Client: The target is a bacterial integrase: MSTISKGDLQFTYSWTAIRGDDPRLTGKPDDVLLNRHEGYEVLPFINSFCSRHNFGGAQATKAHALKAERLIRNQLPSNIRSRQHVSEWLVKYWGTYQ

The starting nanobody is: QVQLQESGGGLVQAGGSLRLSCKASGITFSYAIMTWYRQAPGKERELVALIFGGSFTNTVDSVKGRFTISRDNVQNTVYLEMNNLKPEDTAVYYCNAFLFSNYRDYWGQGTQVTVSS

Folding the sequences together gives this model.
């Protein structure tokens, strides 16, 4: 279940399918690293992150998805690059930023 | 490895208060999403409250204003402070930890809360 759709995104992204169809990758395109500038990676990442939190109410869940997007764009340090580390960073610093 | 141990449940009269504790070991608390769930007899398990980050919390409407989730990162313990308890709050309360490092949920054994009229 998706918390937000492509039309809900607040920033401009690249929308290339190249990494998503690369036969050298198993599962998702680069399931280790997150390309934070690629919409085909960021959108499902945010929705997956939000589905695991079970934040309650649908309205609260959408607002939380948009906050995750803002944190990734505006606050996430450039050296935090793996999907695991991005998720952990978001959890750790959620209360620090708006 | 990861272990969650709930305590603080019991029998209490309506209007009373209880504080549940969930002590976690084997995890880095600041990287976990900690959640209290409850399950009443014959009902599905339902989310009650969650906490992560420094102080981000979310509490379901049915207990808002009466229940407060908090945590102590030094003791690796999450609390659920329950005030103005009602018979409909009677349930087994479960602590859950979710870790993005392995996408796993870890559950405690549950603690029974019984609210008598």
């Amino acid at each position: 279940m998706s918390t937000i759709s492509k039309g809900d995104l607040q920033f401009t992204y690249s929308w290339t399918a190249i990494r998503g169809d690369d036969p050298r990758l198993t599962g998702k395109p680069d399931d280790v690293l997150l390309n934070r500038h690629e919409g085909y990676e960021v959108l499902p990442f945010i929705n997956s992150f939000c589905s695991r939190h079970n934040f309650g109410g649908a309205q609260a869940t959408k607002a939380h998805a948009l906050k995750a997007e803002r944190l990734i764009r505006n606050q996430l340090p450039s050296n935090i690059r793996s999907r695991q580390h991005v998720s952990e960073w978001l959890v750790k610093y959620w209360g620090t930023y708006q | 490895q990861v272990q969650l141990q709930e305590s603080g449940g019991g029998l209490v009269q309506a209007g009373g208060s209880l504080r549940l504790s969930c002590k976690a070991s084997g995890i880095t608390f600041s990287y976990a999403i900690m959640t209290w769930y409850r399950q009443a007899p014959g009902k599905e398990r339902e989310l009650v409250a969650l906490i992560f980050g420094g102080s981000f919390t979310n509490t379901v409407d049915s207990v808002k204003g009466r229940f407060t989730i908090s945590r102590d990162n030094v003791q690796n313990t999450v609390y659920l402070e329950m005030n103005n308890l009602k018979p409909e709050d009677t349930a087994v309360y479960y602590c859950n930890a979710f870790l993005f490092s392995n996408y796993r949920d870890y559950w405690g054994q549950g603690t029974q809360v019984t609210v008598s009229s």

Consultant: All structures and outcomes here are computed rather than measured, so real binding may differ.

Client: Numbering each chain sequentially, do p.Ala32Leu, p.Ile33Met and p.Asp105Glu make a better or worse binder? In CDR1, Ala32 grazes target Val91 and Ile33 rests against target His53 and Val91. In CDR3, Asp105 forms a salt bridge with target Arg52.

Consultant: A worse binder, by prediction. The variant has no reliable placement, so its contacts are unknown. All three side chains lengthen, which may crowd the interface.

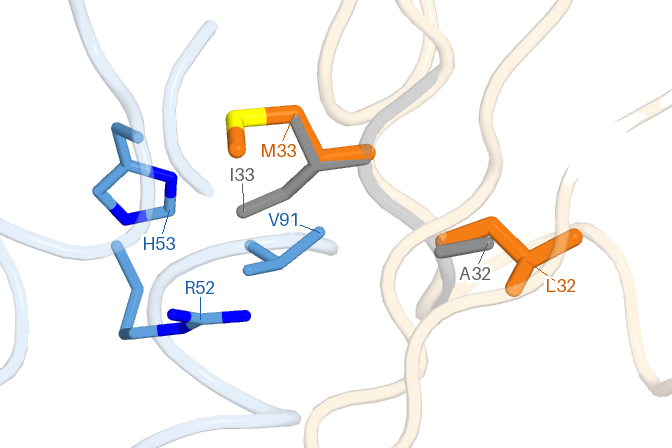
Mutations p.Ile33Met and p.Ala32Leu are overlaid on the earlier pose, with old side chains gray, new ones orange, and target Arg52, His53 and Val91 blue. Dashes in these pictures mark polar contacts in a single prediction; a bond that most other predictions lack is treated as absent in the text.

Client: Do p.Leu50Tyr, p.Gly53Asp and p.Ser101Asp improve binding? In CDR2, Leu50 skims target His53 and Asn54, and Gly53 shares a backbone hydrogen bond with target Val91. CDR3's Ser101 meets target Gln84.

Consultant: No, a predicted regression, with no dependable binding geometry. Aspartate may fit poorly where glycine brings the backbones together, though that mutation isn't isolated.

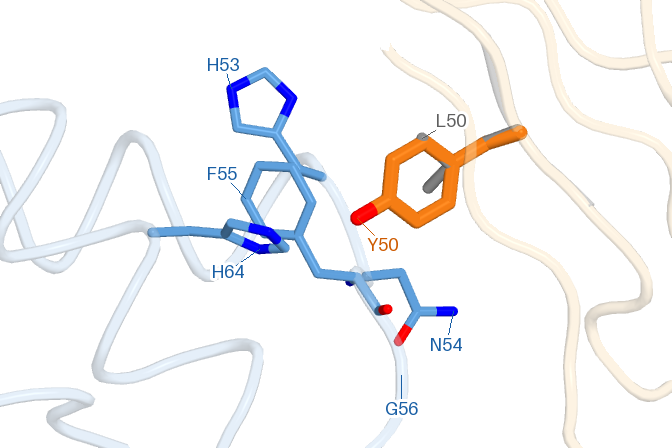
Mutation p.Leu50Tyr is overlaid on the earlier pose near target His53, Asn54 and Phe55.

Client: Do p.Phe100Ile, p.Ser101Gln and p.Tyr103Asn in CDR3 push affinity up or down? Phe100 nestles among target Phe49, Arg52, His53, Ser87 and Val91. Ser101 meets target Gln84, and Tyr103 brushes target Arg52 and Ser87.

Consultant: Down, the predictions say, and the new contacts are uncertain. Losing the broad aromatic surface of Phe100 is one plausible cause.

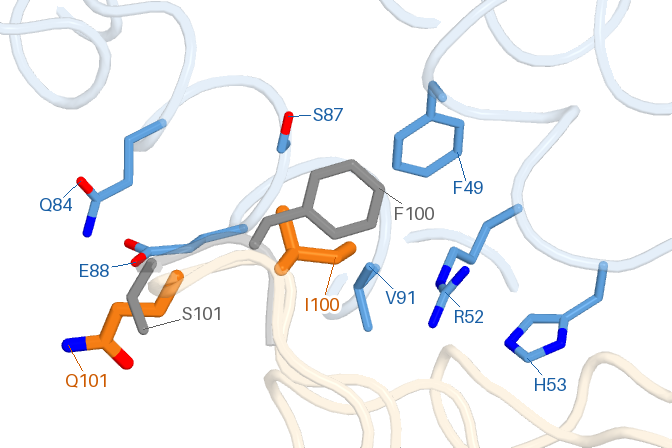
Mutations p.Phe100Ile and p.Ser101Gln appear with target Phe49, Arg52, His53 and Gln84.

Client: Is the binder better or worse with p.Tyr31Ser, p.Phe52Leu and p.Tyr103Phe? CDR1's Tyr31 lies against target Glu88 and Lys92, and CDR2's Phe52 against target Phe55, Val91 and Trp94. Tyr103 has only its glancing contacts.

Consultant: Worse, as modelled, without a trustworthy complex. Removing two contacting rings may leave too little surface against the target.

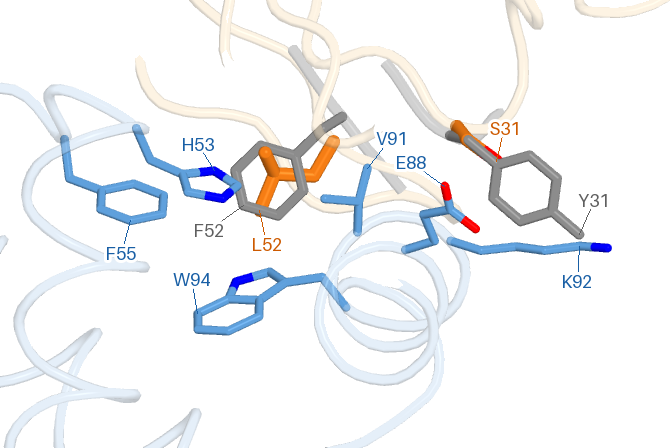
Mutations p.Phe52Leu and p.Tyr31Ser appear with target Phe55, Glu88, Lys92 and Trp94.

Client: Are p.Asn58Lys, p.Phe98Tyr and p.Tyr103Asp an improvement? CDR2's Asn58 just reaches target Phe55 and Gly56, while CDR3's Phe98 leans on target Arg52, which Tyr103 brushes.

Consultant: No, a regression is expected. The variant finds no convincing position, so contacts can't explain the result.

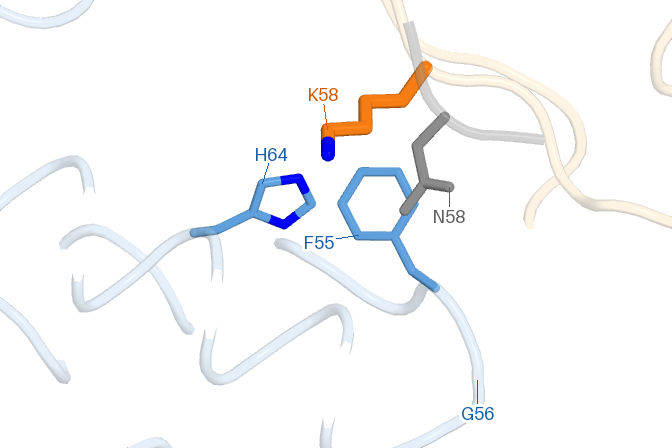
Mutation p.Asn58Lys appears with target Phe55, Gly56 and His64.

Client: Which way does p.Phe100Ser alone move affinity? It removes the ring lying among target Phe49, Arg52, His53, Ser87 and Val91.

Consultant: Down, by prediction, with no clear binding arrangement. This single mutation shows that the starting design relies on Phe100, probably because serine cannot cover the same nonpolar surface. The start remains the current lead.

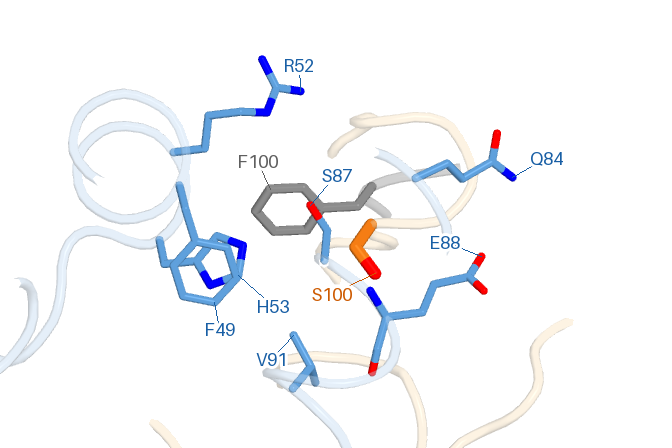
Mutation p.Phe100Ser appears with target Phe49, Arg52, His53, Ser87 and Val91.

Client: Do p.Phe52Ile, p.Phe56Tyr and p.Ser101Glu give a better or worse binder? Phe52 touches target Phe55, Val91 and Trp94; Phe56, also in CDR2, touches target Phe55, His64 and Trp94; Ser101 meets target Gln84.

Consultant: A far better one, as computed, and it becomes the current lead. Ile52 and Glu101 keep their predecessors' partners. Tyr56 stays against target Phe55 and Trp94 and hydrogen-bonds to His64. Elsewhere, binder Ser55 bonds to the backbone of target Gly95, framework Leu47 reaches target Gly56, and Phe98 replaces Phe100 against target His53. Tyrosine may help by adding a polar group while preserving the ring, but the gain belongs to the three mutations together.

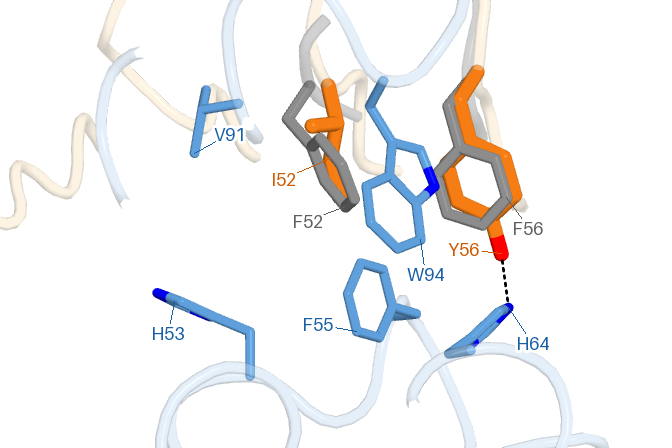
Mutations p.Phe52Ile and p.Phe56Tyr appear with target Phe55, His64, Val91 and Trp94.

Client: Do p.Tyr56Thr, p.Phe98Leu and p.Asp105Pro improve on that? Tyr56 engages target Phe55, His64 and Trp94, Phe98 touches target Arg52 and His53, and Asp105 pairs with that arginine.

Consultant: No, a large predicted regression, and the binder can't be placed reliably. Two rings and a charge partner disappear, and proline may distort CDR3.

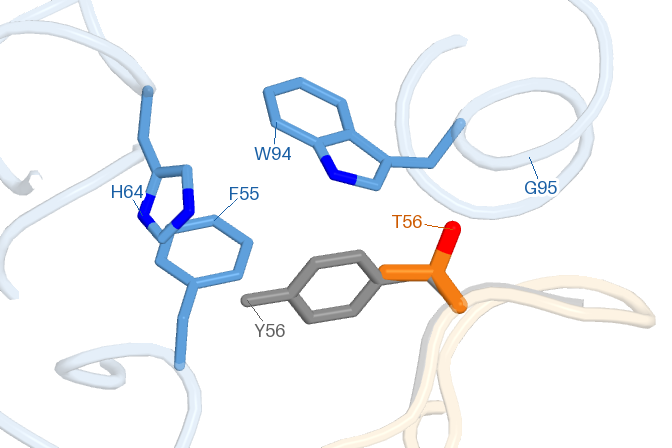
Mutation p.Tyr56Thr is overlaid on the earlier pose near target Phe55, His64 and Trp94.

Client: Does affinity rise or fall with p.Ile52Trp, p.Phe100Ser and p.Glu101Ser? Ile52 contacts target Phe55, Val91 and Trp94; Phe100 contacts target Phe49, Arg52, Ser87 and Val91; Glu101 meets target Gln84.

Consultant: Predicted affinity rises, making this the current lead. Trp52 keeps isoleucine's partners, adds target Phe49, His53 and Asn54, and hydrogen-bonds to the Asn54 backbone. Ser100 hydrogen-bonds to target His53 and touches Ser87, while Ser101 still meets Gln84.

Binder Gly54 and Tyr56 gain bonds to the backbones of target Lys92 and Phe55, respectively, and Leu50 settles against target Asn54. The binder loses its hydrogen bonds to Gly95 and His64, and its Asp105 salt bridge. Since p.Phe100Ser alone hurts the starting design, I infer that tryptophan may compensate by covering some of the same surface.

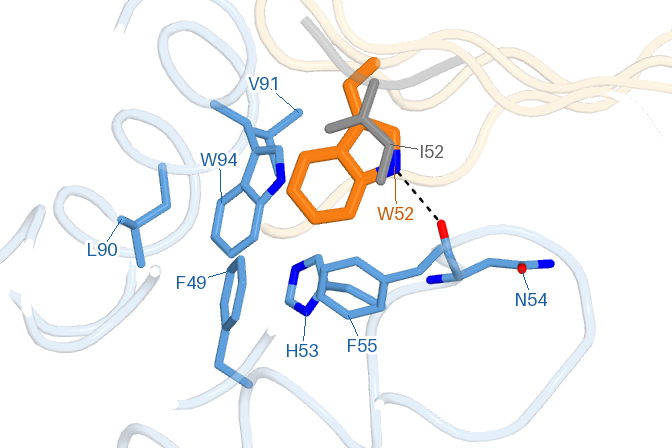
Mutation p.Ile52Trp appears with target Phe49, His53, Asn54, Phe55, Val91 and Trp94.

Client: Would p.Trp52Leu, p.Gly54Glu and p.Ser100Phe make it better or worse? Trp52 spans that broad patch, Gly54 bonds backbone to backbone with target Lys92, and Ser100 engages target His53 and Ser87.

Consultant: Worse, in the prediction. Leu52 retains only target Phe55, Val91 and Trp94, and Glu54 merely grazes Lys92. Phe100 contacts target Phe49, His53, Ser87, Glu88 and Val91, but binder Leu50 and Ser101 let go of Asn54 and Gln84. The restored ring apparently can't offset the lost packing and hydrogen bonds.

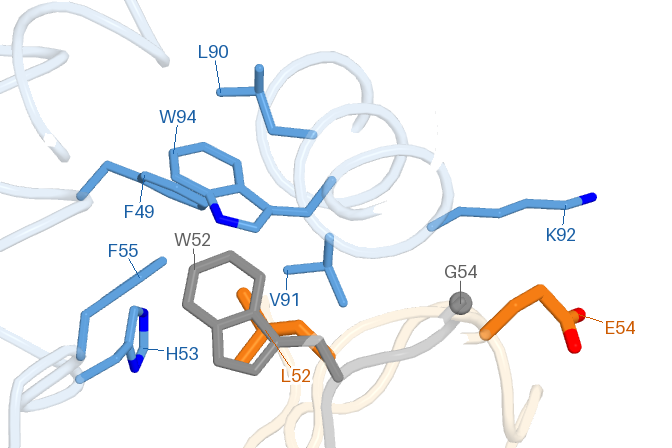
Mutations p.Trp52Leu and p.Gly54Glu appear with target Phe49, Phe55, Lys92 and Trp94.

Client: Is p.Ile33Val an improvement? Ile33 sits against target His53.

Consultant: No, predicted binding is about the same, so the current lead keeps isoleucine. Val33 touches target Val91 instead, suggesting that either branched hydrophobic residue serves here.

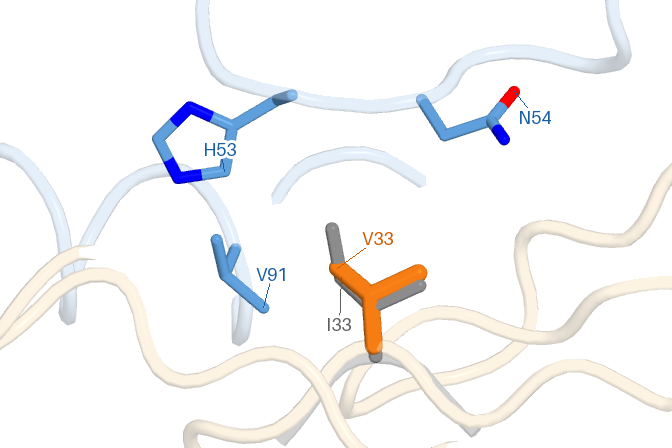
Mutation p.Ile33Val appears with target His53, Asn54 and Val91.

Client: Do p.Tyr31Ser, p.Gly53Arg and p.Asn58Lys send affinity up or down? Tyr31 touches target Glu88 and Lys92, and Gly53 bonds to target Val91. Asn58 now hydrogen-bonds to the target's Phe55 backbone and touches Gly56.

Consultant: Sharply down, as computed, with no credible docking. Long, positive side chains may disrupt CDR2's close approach to the target backbone, and losing Tyr31 could contribute.

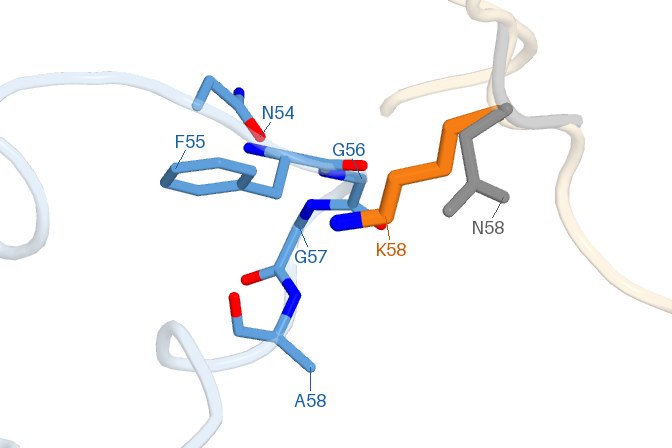
Mutation p.Asn58Lys is overlaid on the earlier pose near target Asn54, Phe55 and Gly56.

Client: Does p.Tyr103Glu make a better or worse binder? Tyr103 now rests against target Arg52.

Consultant: A better one, by prediction, and it becomes the current lead. Glu103 keeps that contact and adds a salt bridge to Arg52, though binder Leu47 loses touch with target Gly56. Charge pairing is the likely benefit. Aspartate here belongs to an earlier losing variant, but it is shorter and comes with other mutations in a different background.

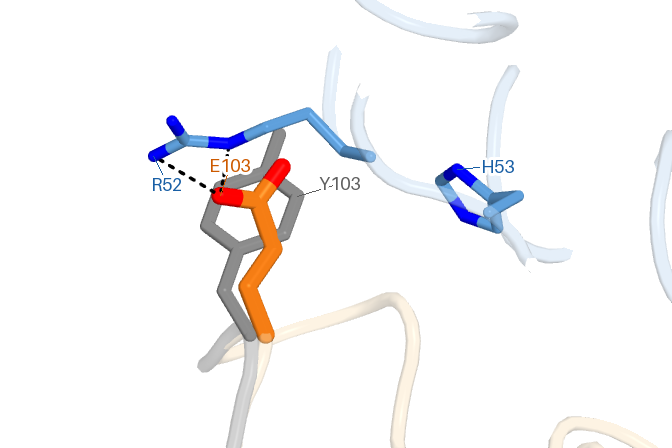
Mutation p.Tyr103Glu appears with target Arg52 and His53.

Client: Does binding improve with p.Tyr31Trp, p.Gly54Ile and p.Asn58Pro? Tyr31 lies along target Glu88 and Lys92, while Gly54 and Asn58 bond to the backbones of target Lys92 and Phe55.

Consultant: No, a large regression is predicted, and the new contacts are unresolved. Branched isoleucine and rigid proline may reshape CDR2, or tryptophan may be too bulky.

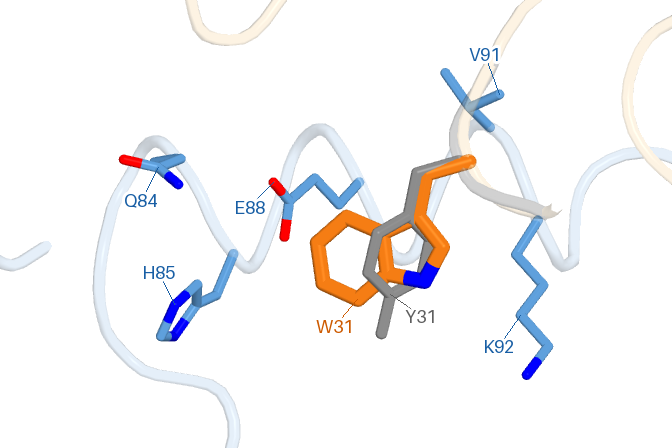
Mutation p.Tyr31Trp is overlaid on the earlier pose near target Glu88, Val91 and Lys92.

Client: Do p.Ser30His, p.Tyr31Lys and p.Ser101Pro raise or lower affinity? CDR1's Ser30 touches target Lys92, Tyr31 touches target Glu88 and Lys92, and Ser101 meets target Gln84.

Consultant: They greatly lower expected affinity, leaving no dependable complex. Lysine might be repelled by target Lys92, and proline might strain CDR3, but neither effect is isolated.

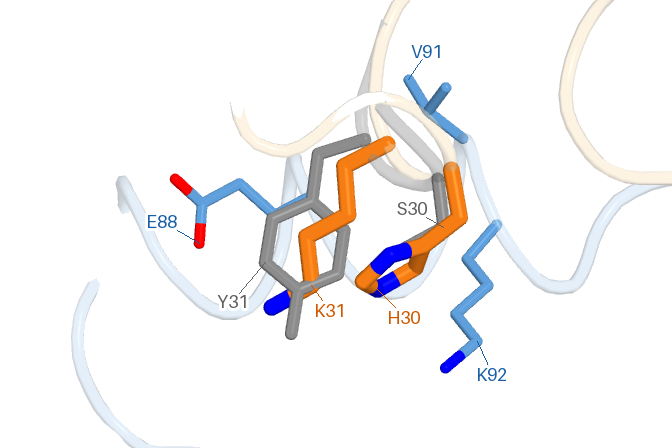
Mutations p.Tyr31Lys and p.Ser30His are overlaid on the earlier pose near target Glu88 and Lys92.

Client: Is the variant with p.Ser30Thr, p.Ile33Asn and p.Ser101Arg better or worse? The serines touch target Lys92 and Gln84, respectively, and Ile33 contacts target His53 and Val91.

Consultant: Far worse, as modelled, with its placement uncertain. Polar asparagine may suit the surface around Val91 poorly, and arginine may crowd Gln84.

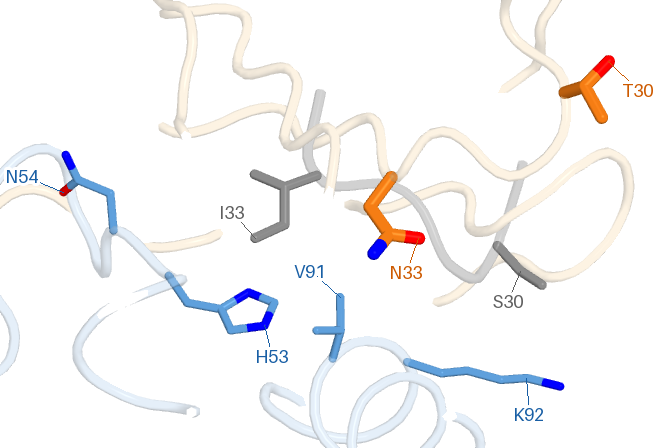
Mutations p.Ile33Asn and p.Ser30Thr appear with target His53, Val91 and Lys92.

Client: Which design is best overall?

Consultant: The one carrying p.Phe52Trp, p.Phe56Tyr, p.Phe100Ser and p.Tyr103Glu, with position 101 back at serine. It is predicted to bind far better than the start, through a confidently modelled interface.

Its sequence is: QVQLQESGGGLVQAGGSLRLSCKASGITFSYAIMTWYRQAPGKERELVALIWGGSYTNTVDSVKGRFTISRDNVQNTVYLEMNNLKPEDTAVYYCNAFLSSNERDYWGQGTQVTVSS

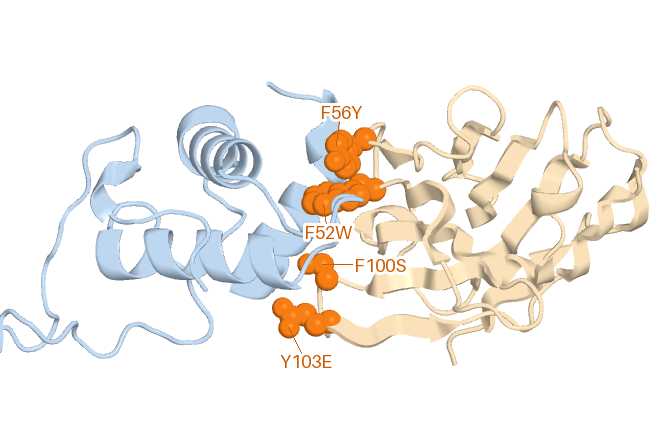
The whole final complex shows the target pale blue and the binder pale orange, with side chains that differ from the start as orange spheres.

Client: What does this target want from a binder?

Consultant: The predictions favor an aromatic CDR2, with Trp52 spread across target Phe49, His53, Phe55, Val91 and Trp94, and Tyr56 against Phe55 and Trp94. They favor keeping binder Gly53, Gly54 and Asn58, which hydrogen-bond to the target backbone.

In CDR3, they favor acidic Glu103 and aromatic Phe98 beside target Arg52. Small, polar Ser100 works in the design carrying Trp52, but not as a lone change to the start. In CDR1, they favor Tyr31 against target Glu88 and Lys92, and isoleucine or valine at 33.

They disfavor bulky replacements for those glycines, prolines in the contacting loops, and loss of the rings at 31, 56 and 98, although these warnings rest on combined mutations and can't be pinned on any single position.